How should a small helical protein meet a surface where hydrocarbon side chains, charged groups, serine hydroxyls and exposed backbone lie close together? Each favors a different partner, and covering any of them displaces water. That is the problem at this site on phosphopantetheine adenylyltransferase from an Acidimicrobiaceae bacterium. All structures and binding effects here are computed, and none is measured.

Target sequence: MVKVLYPGSFDPVHNGHMEICAASSRMFDHVVVAVMRNPQKSSPLFDDEERISMLAEACAHLTNVEVVQFGELVVDLAQRLNVDFIVKGLRSSADFESELQMAQTNKSVSGVETVFLPSSSENSFIASKYIRDITLFGTDCSHLVPDSVAERLREKMPK

Starting minibinder, 70 residues: SRLTKEQRARVLEKQIAYVAELYEEAKEELERHRRAGDDDGVKAIEEDLRLLEEYLKYLVEEYEQVRREQ

Predicted complex (target, then binder):
């Protein structure tokens, strides 16, 4: 039985994240998607409960996916949950060698391995900051996010 | 991790299949953007292909290493 941890801020969750969740669900026996508590609150678009709710709704069709919140280091969470891998997105060639080296170092220090899952070209450009920014400018980005997120983004758009 | 070498090899096979599928999809998308004359799209997909190629090579090397250790 292979159990994995997919941590992130998910602020908000978008189709790039969902692609990785779906791939993890197919690849592994159990997936814990972990929403990071955000202590920096200068101007968040969504609070912790909203981010968790949107993610849980988006993942509801994935029967082996569980959504949790965390406020500790990812490595400590991974050990506490006894996962076999941390899943991490991989976005650029420029980052690959340093990400791989960090993952090998983390394995040596903590015993926790990392699986990198890139997104498809269709979704690789999507970033939560981009979603937040264009929503605040009043641009509809509902096609880049799950339905649960799209509905809540409309509530945040300027009138 | 407590995975057996056989379980680790199976995970690597799944990762390879996933990344290989993304690579083929990106190649098809690249050709569509080239035909459309979308230079920005072409540049973005070429970067994606570079990443996928590097990662796929790494995964194949890891898989061969696991097999040799059996």
């Amino acid at each position: 039985m292979v159990k994995v941890l997919y941590p992130g801020s998910f602020d908000p969750v978008h189709n790039g994240h969902m692609e990785i969740c779906a791939a993890s669900s197919r690849m592994f026996d159990h997936v814990v998607v972990a929403v990071m508590r955000n202590p920096q609150k200068s101007s968040p678009l969504f609070d912790d409960e909203e981010r968790i709710s949107m993610l849980a709704e988006a993942c509801a069709h994935l029967t082996n996916v569980e959504v949790v919140q965390f406020g500790e280091l990812v490595v400590d969470l991974a050990q506490r949950l006894n996962v076999d891998f941390i899943v991490k997105g991989l976005r650029s060639s420029a980052d690959f060698e340093s990400e791989l080296q960090m993952a090998q170092t983390n394995k040596s220090v903590s015993g926790v391995e990392t699986v990198f899952l890139p997104s498809s070209s269709e979704n690789s450009f999507i970033a939560s900051k981009y979603i937040r920014d264009i929503t605040l400018f009043g641009t509809d980005c509902s096609h880049l996010v799950p339905d649960s997120v799209a509905e809540r983004l409309r509530e945040k758009m300027p009138k | 991790s407590r995975l057996t070498k056989e379980q680790r090899a199976r995970v690597l096979e799944k990762q390879i299949a996933y990344v290989a599928e993304l690579y083929e999809e990106a190649k098809e998308e690249l050709e569509r953007h080239r035909r459309a004359g979308d230079d920005d799209g072409v540049k973005a997909i070429e970067e994606d292909l570079r990443l996928l190629e590097e990662y796929l090579k790494y995964l194949v090397e890891e898989y061969e290493q696991v097999r040799r250790e059996q």

Each round makes one replacement in the working design, the best binder so far, and is judged against it.

Problem 1. What does Y58R, in the binder's second helix, do?

Solution. Predicted binding is weaker. Tyr58 rests against target Phe96 and Leu100. Arginine keeps Leu100 and forms a salt bridge with target Glu97, but leaves Phe96, while binder Val11 and Leu51 also lose some contact. The new charge pair apparently cannot repay the lost packing, and tyrosine stays.

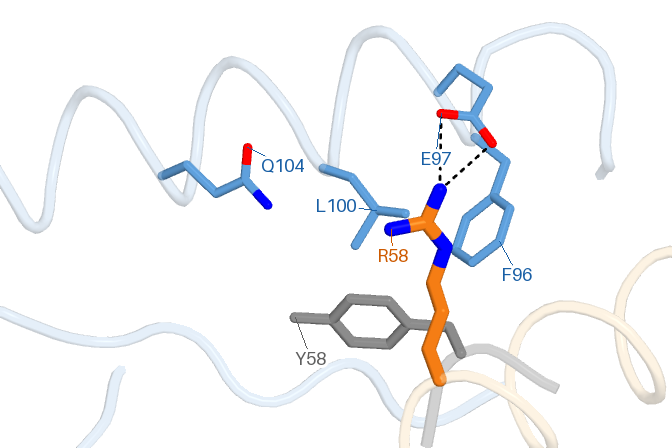
Y58R is shown near target Phe96, Glu97 and Leu100, with the old side chain gray, the new one orange and target residues blue. Only one of the repeated predictions is pictured each time, with dashes for its possible hydrogen bonds; the text follows the consensus of the predictions, so the two can differ.

Problem 2. V11L lengthens a side chain in the first helix. How does the design fare?

Solution. It underperforms badly in silico. Val11 nestles against target Phe28 and Phe85. Leucine may be too large or awkwardly shaped for that space, but the variant has no reliably modelled position from which to tell.

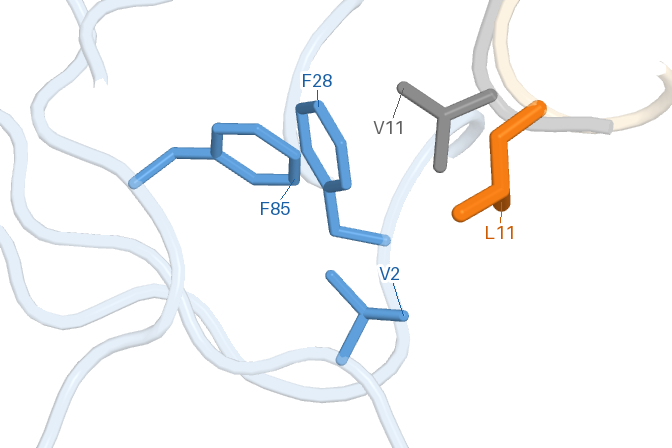
V11L is overlaid on the earlier pose, beside target Val2, Phe28 and Phe85.

Problem 3. What follows when L51D puts an acid in the second helix?

Solution. Predicted binding is far weaker. Leu51 lies along the target stretch from Leu90 to Ser93, and with aspartate the binder cannot be placed with confidence. A likely cause is the cost of stripping water from a carboxylate where hydrocarbon used to sit.

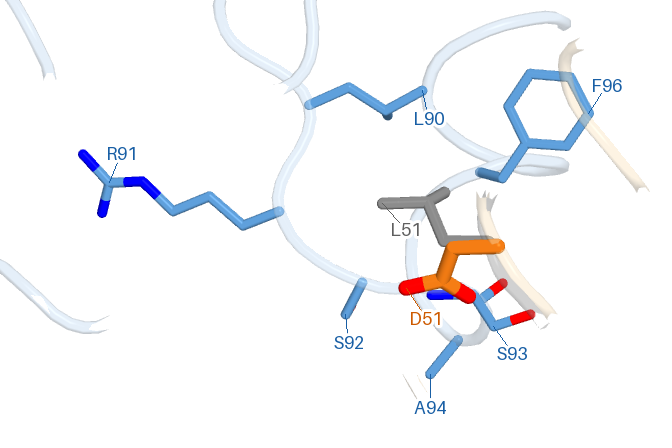
L51D is superimposed on the earlier pose, near target Leu90, Arg91, Ser92 and Ser93.

Problem 4. One helical turn along, what is the effect of Y55D?

Solution. The variant is expected to be a much weaker binder. Tyr55 contacts target Leu90, Phe96, Phe116 and Pro118, and hydrogen-bonds to the Phe116 backbone. No dependable arrangement emerges with aspartate, which is presumably too short and polar to take over either role.

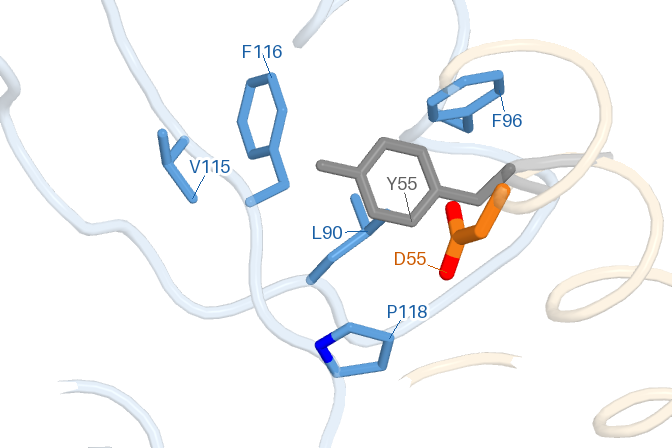
Y55D is laid onto the earlier pose, among target Leu90, Phe96, Phe116 and Pro118.

Problem 5. How does L51H, which introduces a polar ring, compare?

Solution. The modelled interface deteriorates. Histidine touches target Phe96 instead of the Leu90 to Ser93 stretch. Binder Tyr55 meanwhile loses target Leu90, and binder Tyr58 loses Phe96, suggesting that the ring unsettles its neighbors.

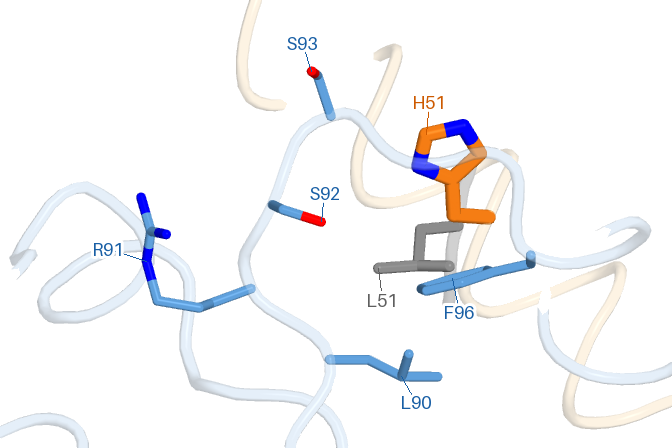
L51H appears with target Leu90 through Ser93 and Phe96.

Problem 6. K14I removes a charge from the first helix. What happens?

Solution. It underperforms in silico. Both side chains lie against target Met27, but only lysine also hydrogen-bonds to its backbone. Isoleucine has no side-chain donor, which probably explains the difference. The starting sequence remains the working design.

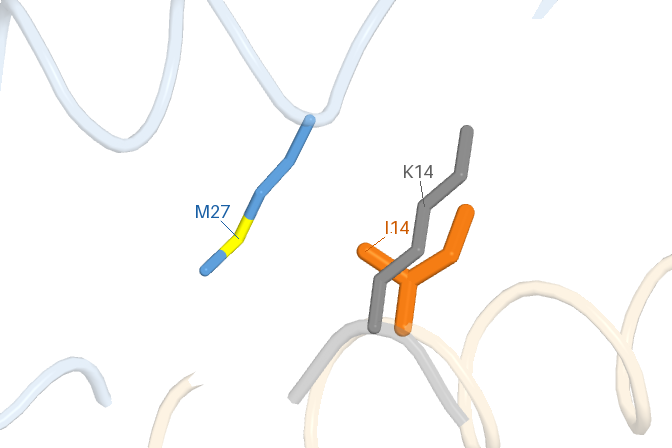
K14I is shown next to target Met27.

Problem 7. What comes of D48Y, an acid exchanged for an aromatic residue in the second helix?

Solution. The modelled interface improves greatly. Asp48 offers only a hydrogen bond to target Ser121. Tyrosine spreads across target Ser119, Ser120, Ser121 and Ser124 and bonds to the backbone of Ser119 and Ser121. Binder Glu29 also gains a hydrogen bond to Ser121. A broad ring with a polar tip seems well suited to covering small serines while satisfying exposed backbone. Y48 joins the working design.

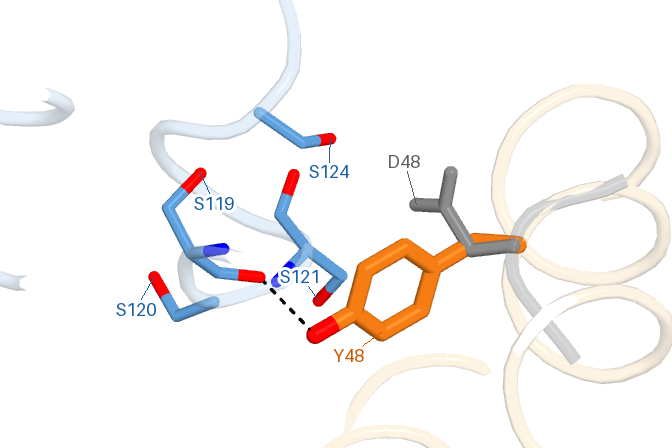
D48Y is drawn with target Ser119, Ser120, Ser121 and Ser124.

Problem 8. With Tyr48 in the binder, what does R8Q do in the first helix?

Solution. Predicted binding is stronger, and the replacement is carried forward. Arg8 leans on target Phe85 and forms a salt bridge with target Glu113, whereas glutamine makes no lasting contact. The contacts do not explain the gain, but they show that a modelled salt bridge can be dispensable.

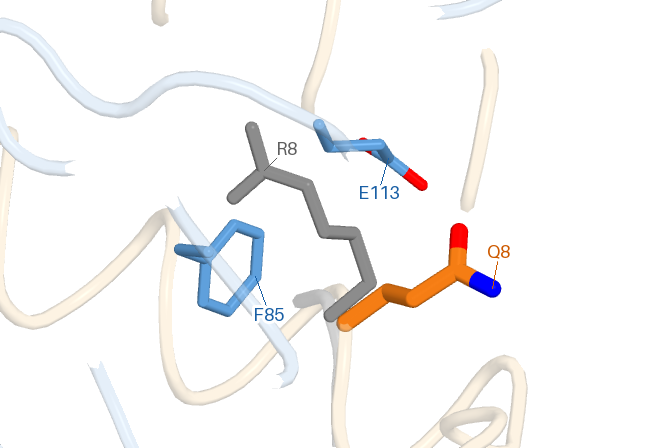
R8Q is seen alongside target Phe85 and Glu113.

Problem 9. I45L moves a side-chain branch in the second helix. What is the result?

Solution. Predicted binding is essentially unchanged. Ile45 has no persistent target partner, and leucine only grazes target Ser121, so little seems to be at stake. The working design keeps isoleucine.

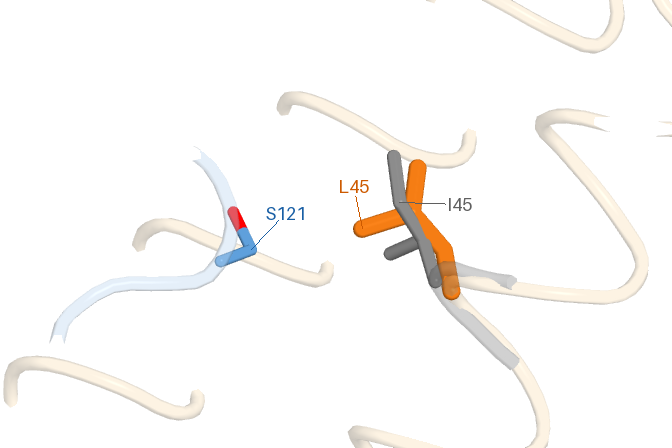
I45L is pictured with target Ser121.

Problem 10. How does the working design respond to L51E?

Solution. The modelled interface deteriorates sharply. Leucine sits against target Leu90, Arg91 and Ser92, while glutamate merely brushes Arg91, Ser92 and Ala94. Binder Tyr55 loses target Leu90, and binder Tyr48 loses target Ser124. Although longer than aspartate, this acid forms no salt bridge with Arg91, so its charge probably goes uncompensated.

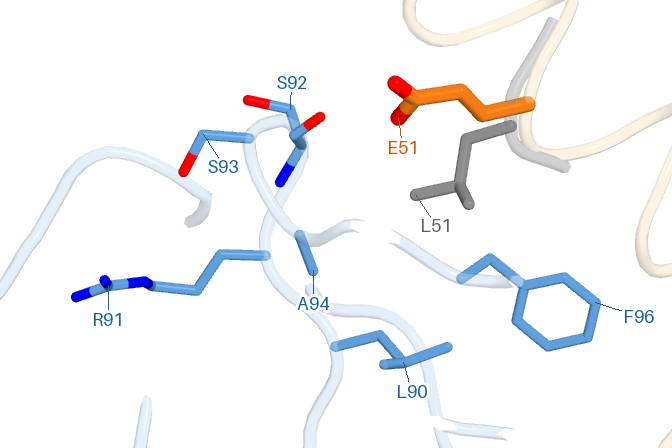
L51E is shown by target Leu90, Arg91, Ser92 and Ala94.

Problem 11. This round makes Y58N, trading a ring for a small amide. What is expected?

Solution. A weaker binder is expected. Asparagine retains target Phe96 but no longer reaches target Leu100, the reverse of arginine. Together, these rounds suggest that tyrosine's value lies in spanning both.

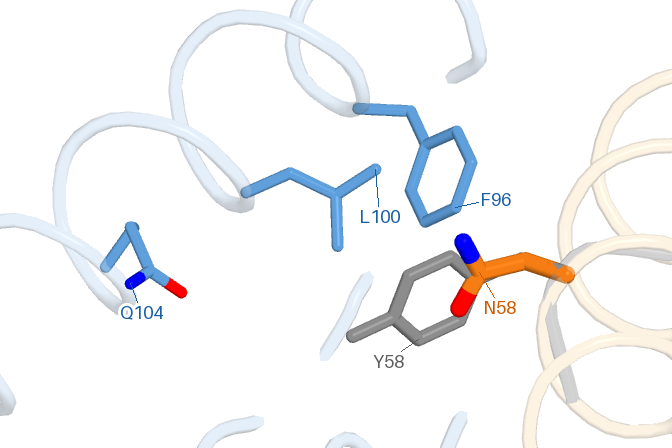
Y58N appears near target Phe96, Leu100 and Gln104.

Problem 12. What does L3F do in the loop at the binder's amino terminus?

Solution. The variant underperforms in silico. Phenylalanine keeps leucine's contacts with target Asp84 and Phe85 and adds target Val2, but elsewhere binder Glu29 loses its hydrogen bond to target Ser121. That loss may matter, since the local contacts give no clear reason for the decline.

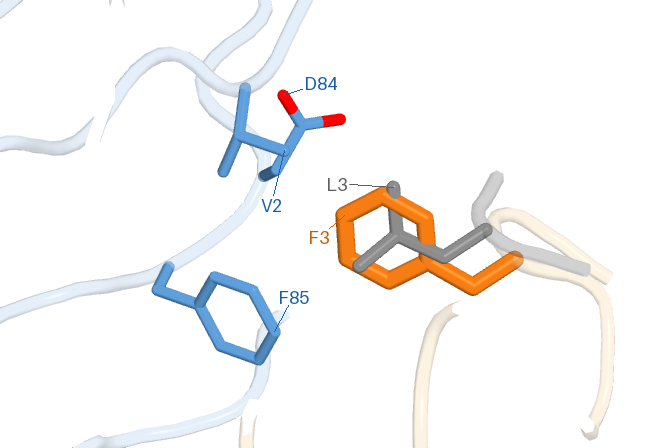
L3F is drawn beside target Val2, Asp84 and Phe85.

Problem 13. What about a positive charge in the second helix, through L51R?

Solution. Predicted binding is much weaker. Arginine touches target Ser92 and bonds to its backbone, but gives up target Leu90 and Arg91, while binder Tyr48 loses target Ser124. With both acids and histidine also trailing leucine, the position appears to need a compact nonpolar side chain.

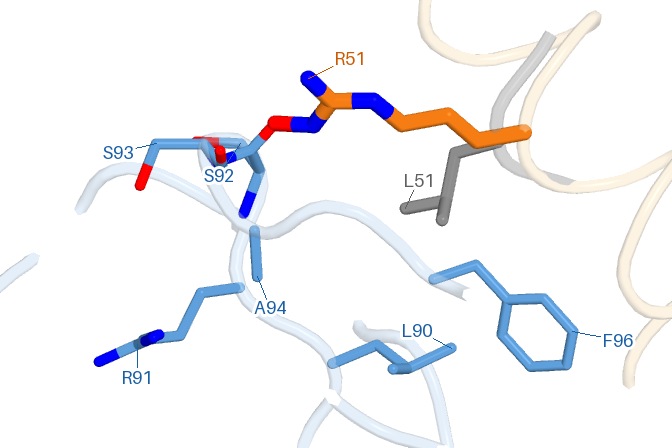
L51R is pictured near target Leu90, Arg91 and Ser92.

Problem 14. Y18W enlarges an aromatic residue in the first helix. How does it perform?

Solution. It underperforms the working design in silico. Tyr18 fits against target Ala23, Met27 and Leu117 and hydrogen-bonds to the backbone of target Pro118. Tryptophan preserves that bond but exchanges Leu117 for target Arg26, and binder Tyr48 loses target Ser124. The larger ring probably fits the nonpolar patch less well.

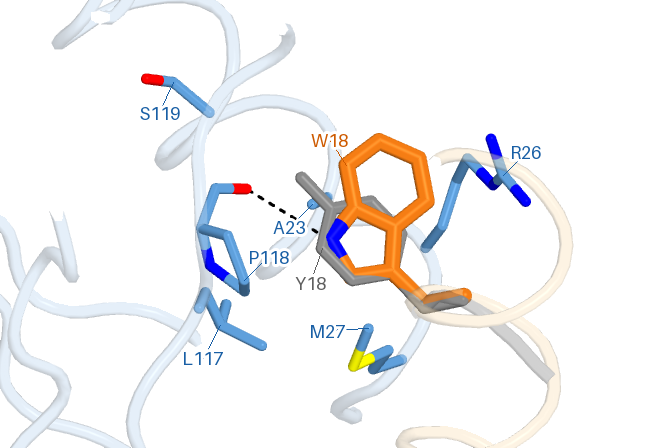
Y18W is shown among target Ala23, Arg26, Met27, Leu117 and Pro118.

Problem 15. What does Y18Q do at the same position?

Solution. The modelled interface deteriorates severely. Of tyrosine's target partners, glutamine keeps only Met27. The backbone bond disappears and the binder shifts on the target. The milder loss with tryptophan suggests that a ring able to hydrogen-bond helps anchor this helix.

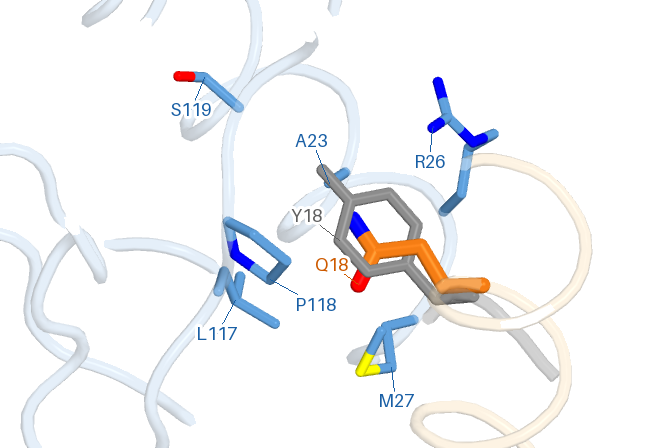
Y18Q is seen with target Ala23, Met27, Leu117 and Pro118.

Problem 16. L22Q places an amide a turn farther along the first helix. What follows?

Solution. A far weaker binder is expected. Leu22 meets target Pro118 and Ser120. Glutamine keeps Pro118 and bonds to the Ser120 backbone, but binder Glu29 and Tyr48 both lose their hydrogen bonds to target Ser121. Disturbing that network plausibly outweighs the new bond and some added packing elsewhere.

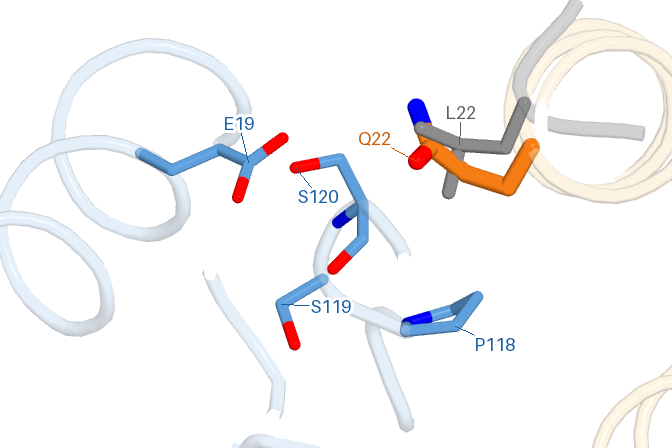
L22Q appears beside target Pro118, Ser119 and Ser120.

Problem 17. How does R2K, in the binder's opening loop, turn out?

Solution. It performs about the same in silico. Both positively charged side chains only skim target Asp84, consistent with a peripheral role. Arg2 stays in the working design.

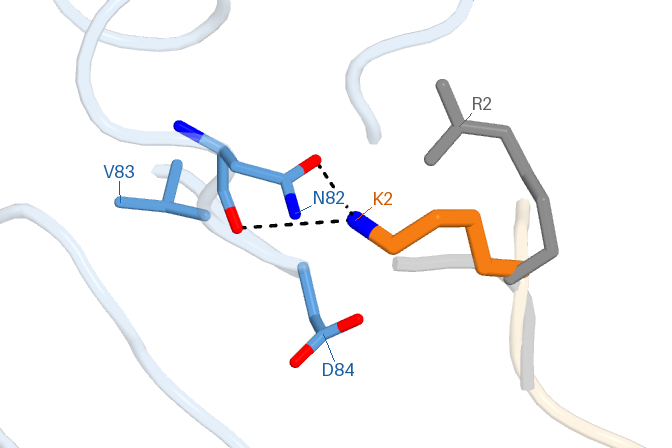
R2K is drawn with target Asn82, Val83 and Asp84.

Problem 18. What happens when L22F supplies a nonpolar ring?

Solution. Predicted binding is far weaker. Phenylalanine adds target Ser119 to leucine's contacts, but binder Tyr48 loses its hold on target Ser120 and Ser124 and its bond to the Ser121 backbone. As with glutamine, the cost seems to fall on Tyr48, which shares this target loop.

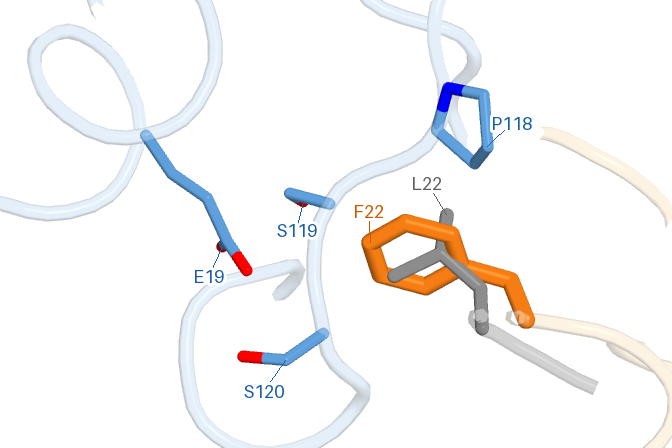
L22F is pictured by target Pro118, Ser119 and Ser120.

Problem 19. Q15V puts a small branched side chain in the first helix. How does it compare?

Solution. It outperforms the working design in silico and is kept. Gln15 contacts target Val115, while valine engages both Val115 and Leu117. These nonpolar side chains project from the same face of a target strand, and hydrocarbon probably complements them better than an amide does.

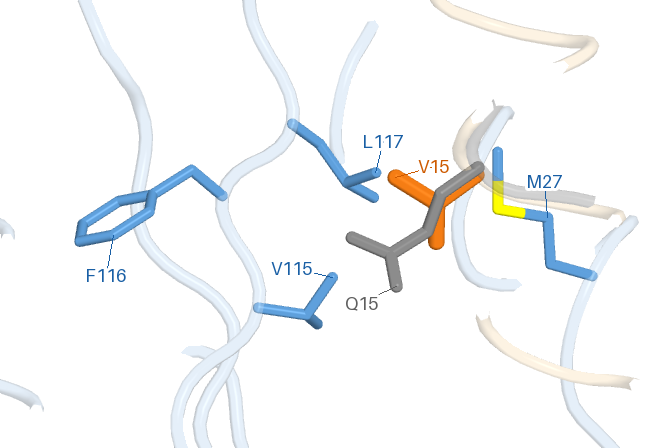
Q15V is shown near target Met27, Val115, Phe116 and Leu117.

The best design overall carries R8Q, Q15V and D48Y, and is expected to be a much stronger binder than the start, with a confidently modelled interface.

Final sequence: SRLTKEQQARVLEKVIAYVAELYEEAKEELERHRRAGDDDGVKAIEEYLRLLEEYLKYLVEEYEQVRREQ

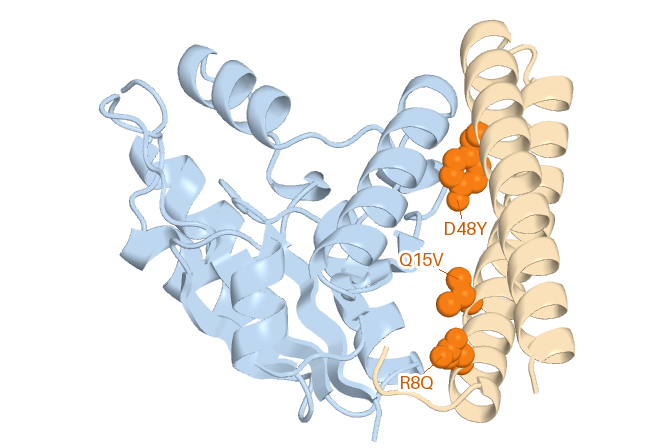
The whole final complex shows the target in pale blue and the binder in pale orange, with side chains that differ from the start as orange spheres.

For this target, the predictions favor tyrosines that combine packing with hydrogen bonds to exposed backbone: binder Tyr18 at target Pro118, binder Tyr55 at target Phe116, and binder Tyr48 over the target's serine-rich segment. Binder position 58 favors a ring that spans target Phe96 and Leu100.

Around these rings, the predictions favor modestly sized nonpolar side chains on the binder, with valine at 11 and 15 and leucine at 3, 22 and 51. Lysine at 14 supplies a hydrogen-bond donor for the target backbone, neutral glutamine is preferred to arginine at 8, and positions 2 and 45 tolerate the conservative replacements tried.

The changes to avoid are charged or polar residues at 51, loss of the rings at 18, 55 and 58, extra bulk at 3, 11, 18 and 22, and an amide at 22. Above all, the predictions favor new contacts that leave the neighboring ones intact, especially around binder Tyr48.